The binder covers a patch of the Meloidogyne major sperm protein formed by several β-strands, the loops beside them and part of a helix. This surface mixes aromatic and aliphatic side chains with charged groups.

Target sequence: MESLSISPTIARCLSEGDHFYISIRNEGETRFAFKIKISNTAYYKVSENYGFVNPTSTKIIGILRLNGRPGNTKLCVCFATTQPNETQTPNSIIPQGSDGEFYKLIILKAVPHFEQNNALSNSVSDD

The binder is a nanobody (VHH) of 113 residues, with three complementarity-determining regions (CDR1 to CDR3) on a supporting framework.

Starting sequence: QVQLQESGGGLVQPGGSLRLSCAASGTGSNLDNVGWYRQAPGKERELVASIIAGTWLYYAESVEGRFTISRDNVKNTLYLQMNSLKPEDTAMYYCRDVQARSWGQGTQVTVSS

The two are predicted to dock like this:
């Protein structure tokens, strides 16, 4: 889906605690429902687990990293097409246990503060 | 480019209160993804409180119930109200705008008798 993108595809954060966001950008004419899946929920919380992204719109998802061990975590954004006047909730469209029609992947890379100290005004593309 | 200036730190007795301010200036500042961090000498920097996506609030367990993060979008200023301060809260406090990837220079909070 070239009209639907997420950024960044790799997000660096402090393993001792941090916050950041990801963007779901819909430049097309199709409305999507989305669901967020994280491979390790012990260290991450998201501002919105389910939602819609309207045509020509951008959805911002906040992500909280809790103090925990450094490492990489997979975050998948699962999508399903919806009609413009859809009245069902996103949970009904992509229910628990469903992965939707397709997904996009983000790698969350948590590193210790001492490994980021010389790059605290840093680029999130460093990975 | 977003610039951040912290103020409001100082010396306070245990049980006292302080309110930290972080004035944001420059293009692109909107305080939707912002937070307060602290670092005591010899310790790792830690996230204390944050606002994520404009509405989602987080507090570290060590400050829950004592600290309140807030913002004033007219003044473009982030606040941290710190009540019931303890010696363990002694640190340099920094504000951060995650979207702009900007840090302030810090304000010292010292809690001692």
């Amino acid at each position: 889906m070239e009209s639907l993108s997420i950024s960044p595809t790799i997000a660096r954060c402090l393993s001792e605690g941090d916050h950041f966001y990801i963007s779901i950008r819909n430049e097309g004419e199709t409305r999507f429902a989305f669901k967020i899946k994280i491979s390790n929920t012990a260290y991450y919380k998201v501002s919105e687990n389910y939602g819609f992204v309207n045509p020509t719109s951008t959805k911002i998802i906040g992500i909280l990293r809790l103090n925990g061990r450094p490492g990489n975590t997979k975050l998948c954004v699962c999508f399903a097409t919806t009609q413009p006047n859809e009245t069902q909730t996103p949970n009904s469209i992509i229910p628990q246990g469903s992965d939707g029609e397709f997904y996009k992947l983000i790698i969350l890379k948590a590193v210790p503060h001492f490994e980021q100290n010389n790059a605290l005004s840093n680029s999130v593309s460093d990975d | 480019q977003v610039q951040l200036q912290e103020s409001g730190g100082g010396l306070v007795q245990p049980g006292g209160s302080l309110r930290l301010s972080c004035a944001a200036s420059g293009t692109g500042s909107n305080l939707d993804n912002v937070g307060w961090y602290r670092q005591a000498p010899g310790k790792e920097r830690e996230l204390v409180a944050s606002i994520i996506a404009g509405t989602w609030l987080y507090y570290a367990e060590s400050v829950e119930g004592r600290f309140t993060i807030s913002r004033d979008n007219v003044k473009n200023t982030l606040y941290l109200q710190m009540n019931s301060l303890k010696p363990e809260d002694t640190a340099m406090y920094y504000c951060r705008d995650v979207q702009a990837r900007s840090w302030g220079q810090g304000t010292q909070v010292t809690v001692s008798s």

Numbering is sequential along each chain and follows no antibody scheme. All structures and binding changes come from computational assessment of predicted interfaces, and none is measured. Each trial makes a substitution in the running best, initially the starting nanobody, which cannot be placed reliably on the target.

## Trial 1: N33V

N33V reduces predicted binding. It replaces a polar amide in CDR1 with a branched hydrophobic group. Neither design has a dependable modelled position, so no contact can be blamed.

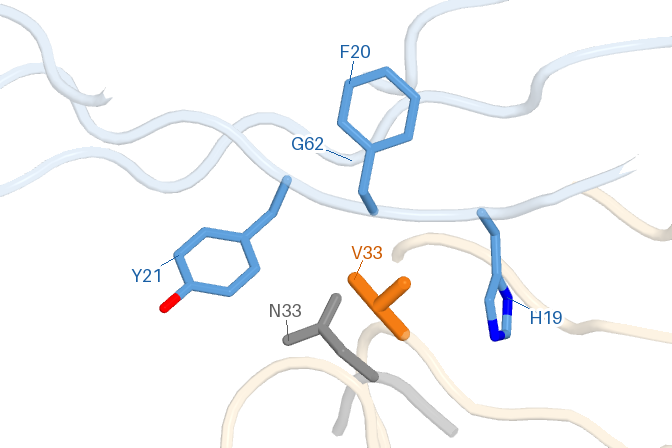
N33V near target H19, F20, Y21 and G62, with the old side chain in gray, the new one in orange and target residues in blue. The close-ups each come from a single predicted structure, whose polar contacts are dashed; the text counts only contacts that most of the models share.

## Trial 2: Q99R

With Q99R in place, the nanobody is expected to bind more loosely. This CDR3 side chain becomes longer and positively charged, but its partners are uncertain in both designs.

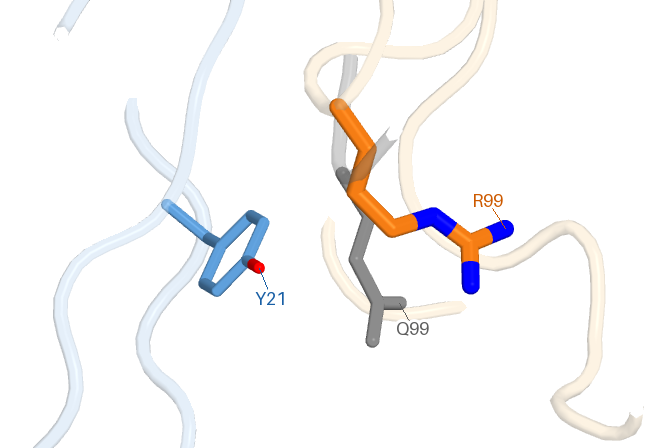
Q99R beside target Y21.

## Trial 3: I52K

I52K is likely a setback for predicted binding. A hydrophobic CDR2 residue gives way to lysine, whose charge is generally costly to bury. The complex is too uncertain to show whether that applies here.

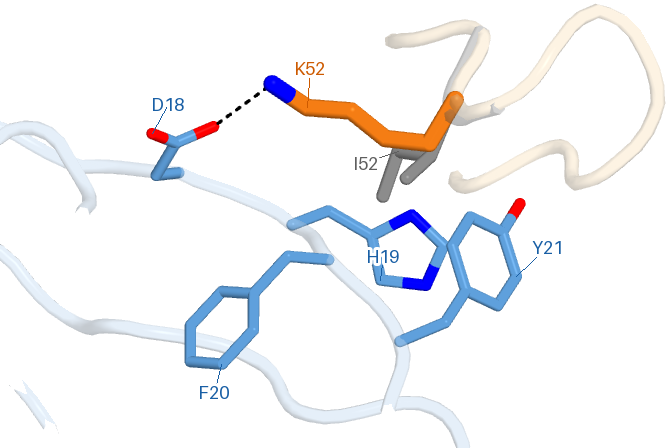
I52K with target D18, H19, F20 and Y21, the old binder superimposed on the new pose.

## Trial 4: G35Y

For G35Y, the prediction is worse binding. A large aromatic ring appears at the end of CDR1, where there was no side chain. Crowding is conceivable, but no reliable placement is available to support it.

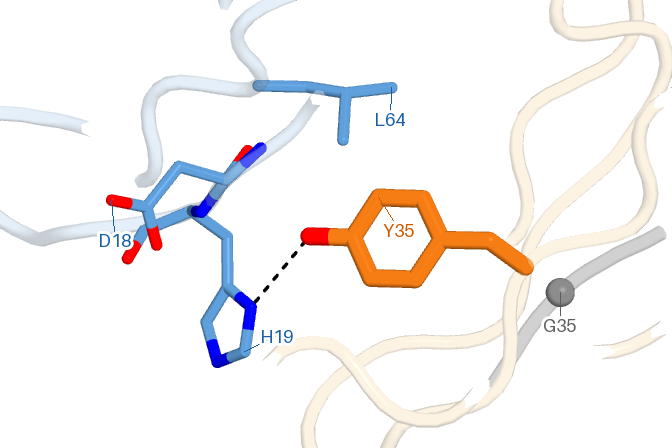
G35Y with target D18, H19 and L64, the old binder superimposed on the new pose.

## Trial 5: S50H

In this binder, S50H lowers computed binding. A small CDR2 serine becomes a bulkier histidine. The binding geometry is again unresolved, and the starting design remains the running best.

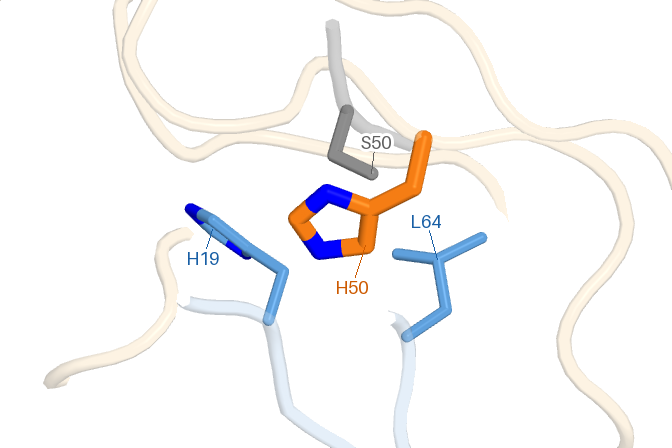
S50H near target H19 and L64.

## Trial 6: R101N

Predicted binding by the R101N variant far surpasses that of the running best. With a neutral amide replacing this CDR3 arginine, the nanobody takes up a defined position on the target. Binder N101 itself has no consistent partner there, so its contacts do not explain the gain. The arginine's bulk or charge may have hindered docking. R101N is carried forward.

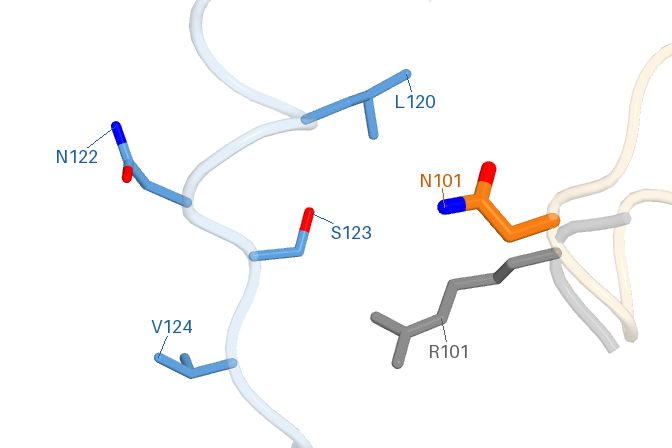
R101N with target L120, N122, S123 and V124.

## Trial 7: Q99M

The effect of Q99M is to boost predicted binding. In CDR3, glutamine rests against target Y21, whereas methionine contacts both Y21 and I60. A flexible, nonpolar side chain plausibly suits this aromatic and aliphatic pair better than an amide.

Elsewhere, binder N33 moves from target Y21 to H19, binder Y37 gains a hydrogen bond to the H19 backbone, and binder E44 meets target P112. The backbone of binder V34 loses its hydrogen bond to H19, and binder I52 leaves target L64. Q99M is kept.

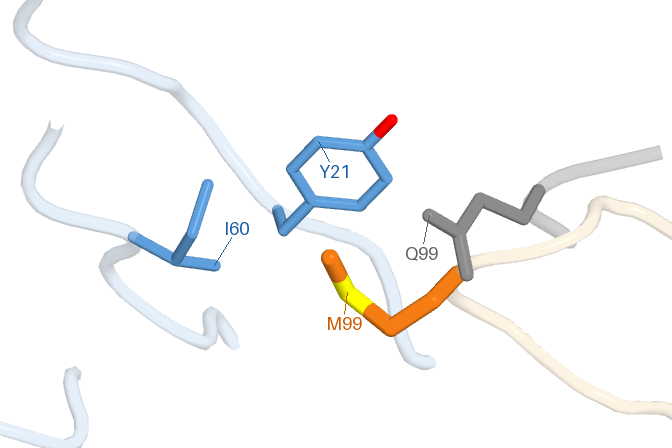
Q99M with target Y21 and I60.

## Trial 8: N33R

Once N33R is introduced, the modelled binder holds the target more loosely. Asparagine lies against target H19, while arginine contacts Y21 instead. The backbones of binder D32 and A53 gain hydrogen bonds to Y21, and binder I52 regains target L64. However, binder Y37 and R96 lose their hydrogen bonds to the H19 backbone, and binder V98 leaves target F20. The longer side chain appears to disturb more than it adds.

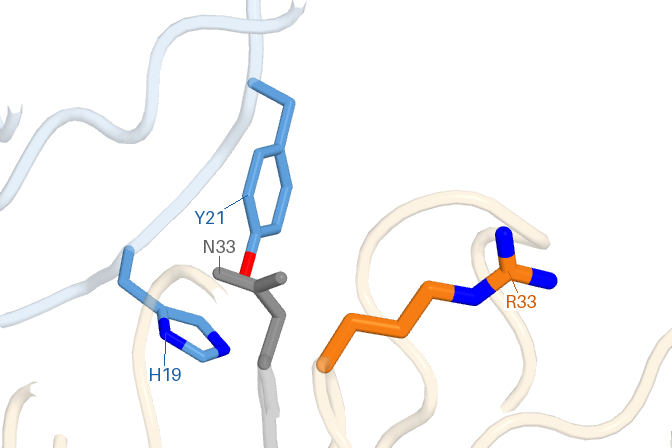
N33R with target H19 and Y21.

## Trial 9: D32N

D32N is likely neutral for computed binding. Neither residue at this CDR1 position engages the target consistently, suggesting that the negative charge matters little. Binder I52 picks up target L64 without evident benefit, and the substitution is not kept.

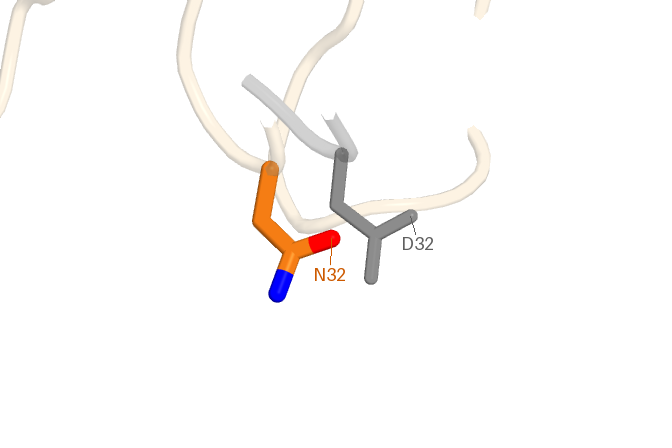
D32N, with no target residue near enough to be drawn.

## Trial 10: M99W

In short, M99W gives worse predicted binding. Tryptophan touches the same target residues as methionine, Y21 and I60, so the partners alone do not explain the decline. Its large, rigid ring may fit them less comfortably. M99 stays.

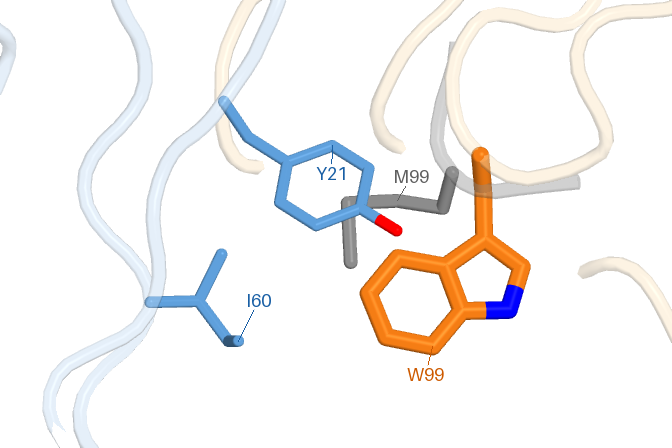
M99W with target Y21 and I60.

## Trial 11: V98P

In this nanobody, V98P strengthens modelled binding. The CDR3 valine contacts target H19 and F20, while proline retains only H19, and the binder shifts on the target. Binder N33 now hydrogen-bonds to the H19 backbone and lies against F20 and Y21. Binder Y37 gives up its own bond to that backbone and its packing against target D18, and binder E44 leaves target P112.

Proline restricts the backbone, so the benefit may come from a loop shape that seats other residues better. V98P is carried forward.

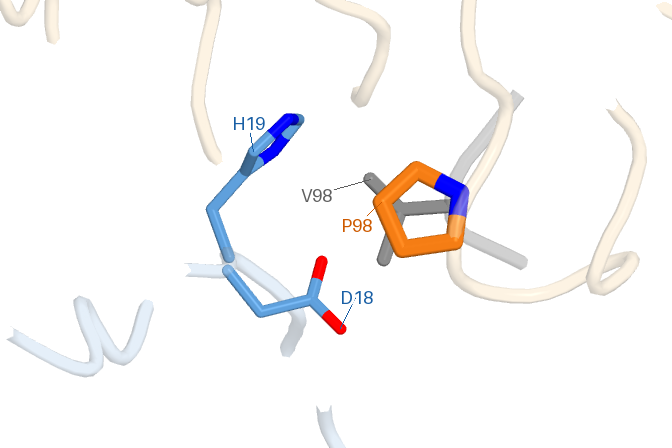
V98P with target D18 and H19, the old binder superimposed on the new pose.

## Trial 12: A53I

Computed binding by the A53I variant resembles that of the running best. The CDR2 alanine only grazes target Y21, I60 and G62, and isoleucine packs against them more fully. Added hydrophobic contact evidently need not bring a net gain. A53 is retained.

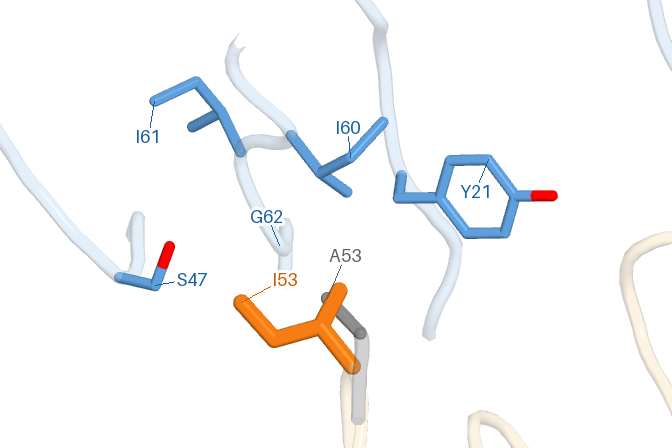
A53I with target Y21, S47, I60, I61 and G62.

## Trial 13: N33L

N33L sharply reduces predicted binding. Leucine is close to asparagine in size, but its side chain cannot form hydrogen bonds. It keeps target Y21 while losing F20 and the bond to the H19 backbone. Binder Y37 also loses its hydrogen bond to the target G17 backbone, and binder W56 separates from target G62 and I63.

New packing of binder Y37 against target D18, and of binder P98 against F20, does not compensate. The compact amide probably helps align the wider interface.

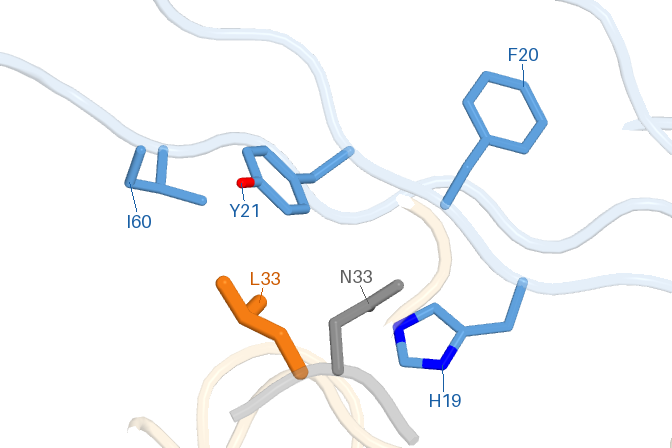
N33L with target H19, F20, Y21 and I60.

## Trial 14: R96K

With R96K, the nanobody is expected to bind less tightly. At the base of CDR3, arginine rests on target L14 and forms a salt bridge with D18. Lysine keeps the charge but sustains neither contact. The hydrogen bonds from binder N33 and Y37 to the target backbone also disappear. Arginine's reach and flat guanidinium group therefore seem to matter beyond charge alone.

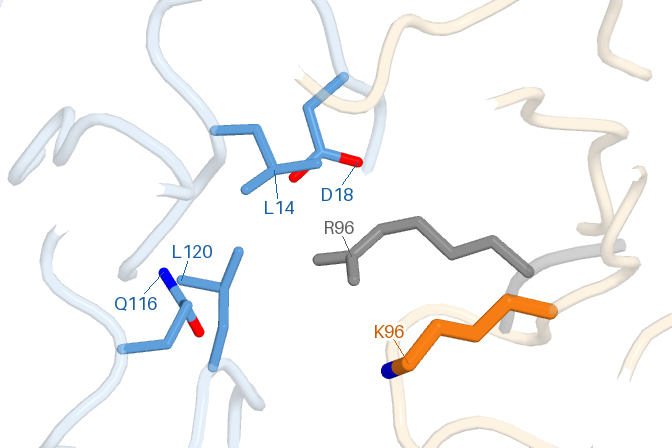
R96K with target L14, D18, Q116 and L120.

## Trial 15: N33W

N33W is likely a major setback for modelled binding. The indole contacts target Y21, I60 and G62, giving up F20 and the hydrogen bond to the H19 backbone. The binder shifts: its Y37 trades the bond to the target G17 backbone for packing against D18, and its W56 leaves target G62 and I63. Binder E44 gains contact with target P112 and a hydrogen bond to the H113 backbone.

Together with the valine, arginine and leucine variants, this suggests that binder position 33 suits a small, neutral, polar side chain.

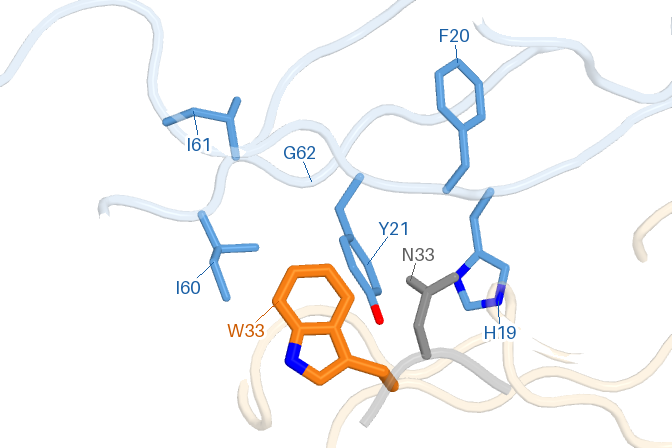
N33W with target H19, F20, Y21, I60, I61 and G62.

## Trial 16: R96N

For R96N, the prediction is much worse binding. Arginine engages target L14 and D18, whereas the asparagine variant can no longer be placed with confidence. The substitution removes both reach and charge, which may be why it costs more than lysine does. R96 is retained.

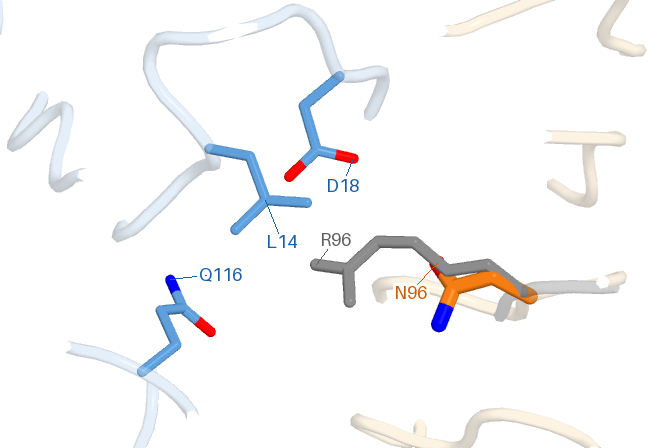
R96N with target L14, D18 and Q116, the variant superimposed on the earlier design's pose.

## The resulting design

The best design overall carries R101N, Q99M and V98P. It has a confidently modelled interface and is predicted to bind far better than the starting nanobody.

Final sequence: QVQLQESGGGLVQPGGSLRLSCAASGTGSNLDNVGWYRQAPGKERELVASIIAGTWLYYAESVEGRFTISRDNVKNTLYLQMNSLKPEDTAMYYCRDPMANSWGQGTQVTVSS

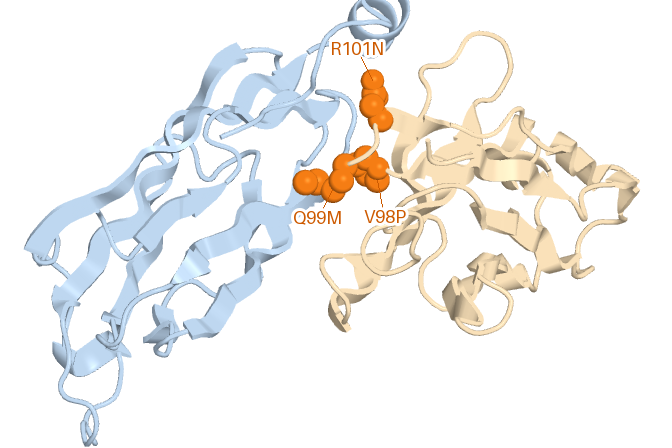
The whole final complex, with the target in pale blue, the binder in pale orange and side chains that differ from the start as orange spheres.

## What the target favors

The predictions favor a binder that engages the target stretch from L14 to Y21 through well-placed polar groups. Arginine at binder position 96 pairs with target D18 and rests on L14. Asparagine at binder position 33 hydrogen-bonds to the target H19 backbone and contacts F20 and Y21. Framework Y37 of the binder, which is never varied, adds hydrogen bonds to target D18 and the G17 backbone.

Packing surrounds these anchors. In CDR3, the predictions favor a flexible, nonpolar methionine at 99, which ends up against target F20 and Y21, and proline at 98, against H19. They also favor asparagine over arginine at 101, despite its lack of a steady partner. In CDR2, binder S50 and I52 meet target H19, and I52, W56 and Y58 gather around target L64. Binder W56 also covers target K45 to S47, G62 and I63. From the framework, L47 lies along target G17 to H19, and R45 and W103 meet target H113.

The predictions argue most strongly against hydrophobic bulk at binder position 33 and a short, neutral residue at 96. They also disfavor arginine at 33, lysine at 96 and tryptophan at 99. V33, Y35, H50, K52 and R99 fare worse too, though they are tested only in a binder of uncertain placement. Neutralizing binder position 32 or enlarging 53 to isoleucine offers no predicted advantage.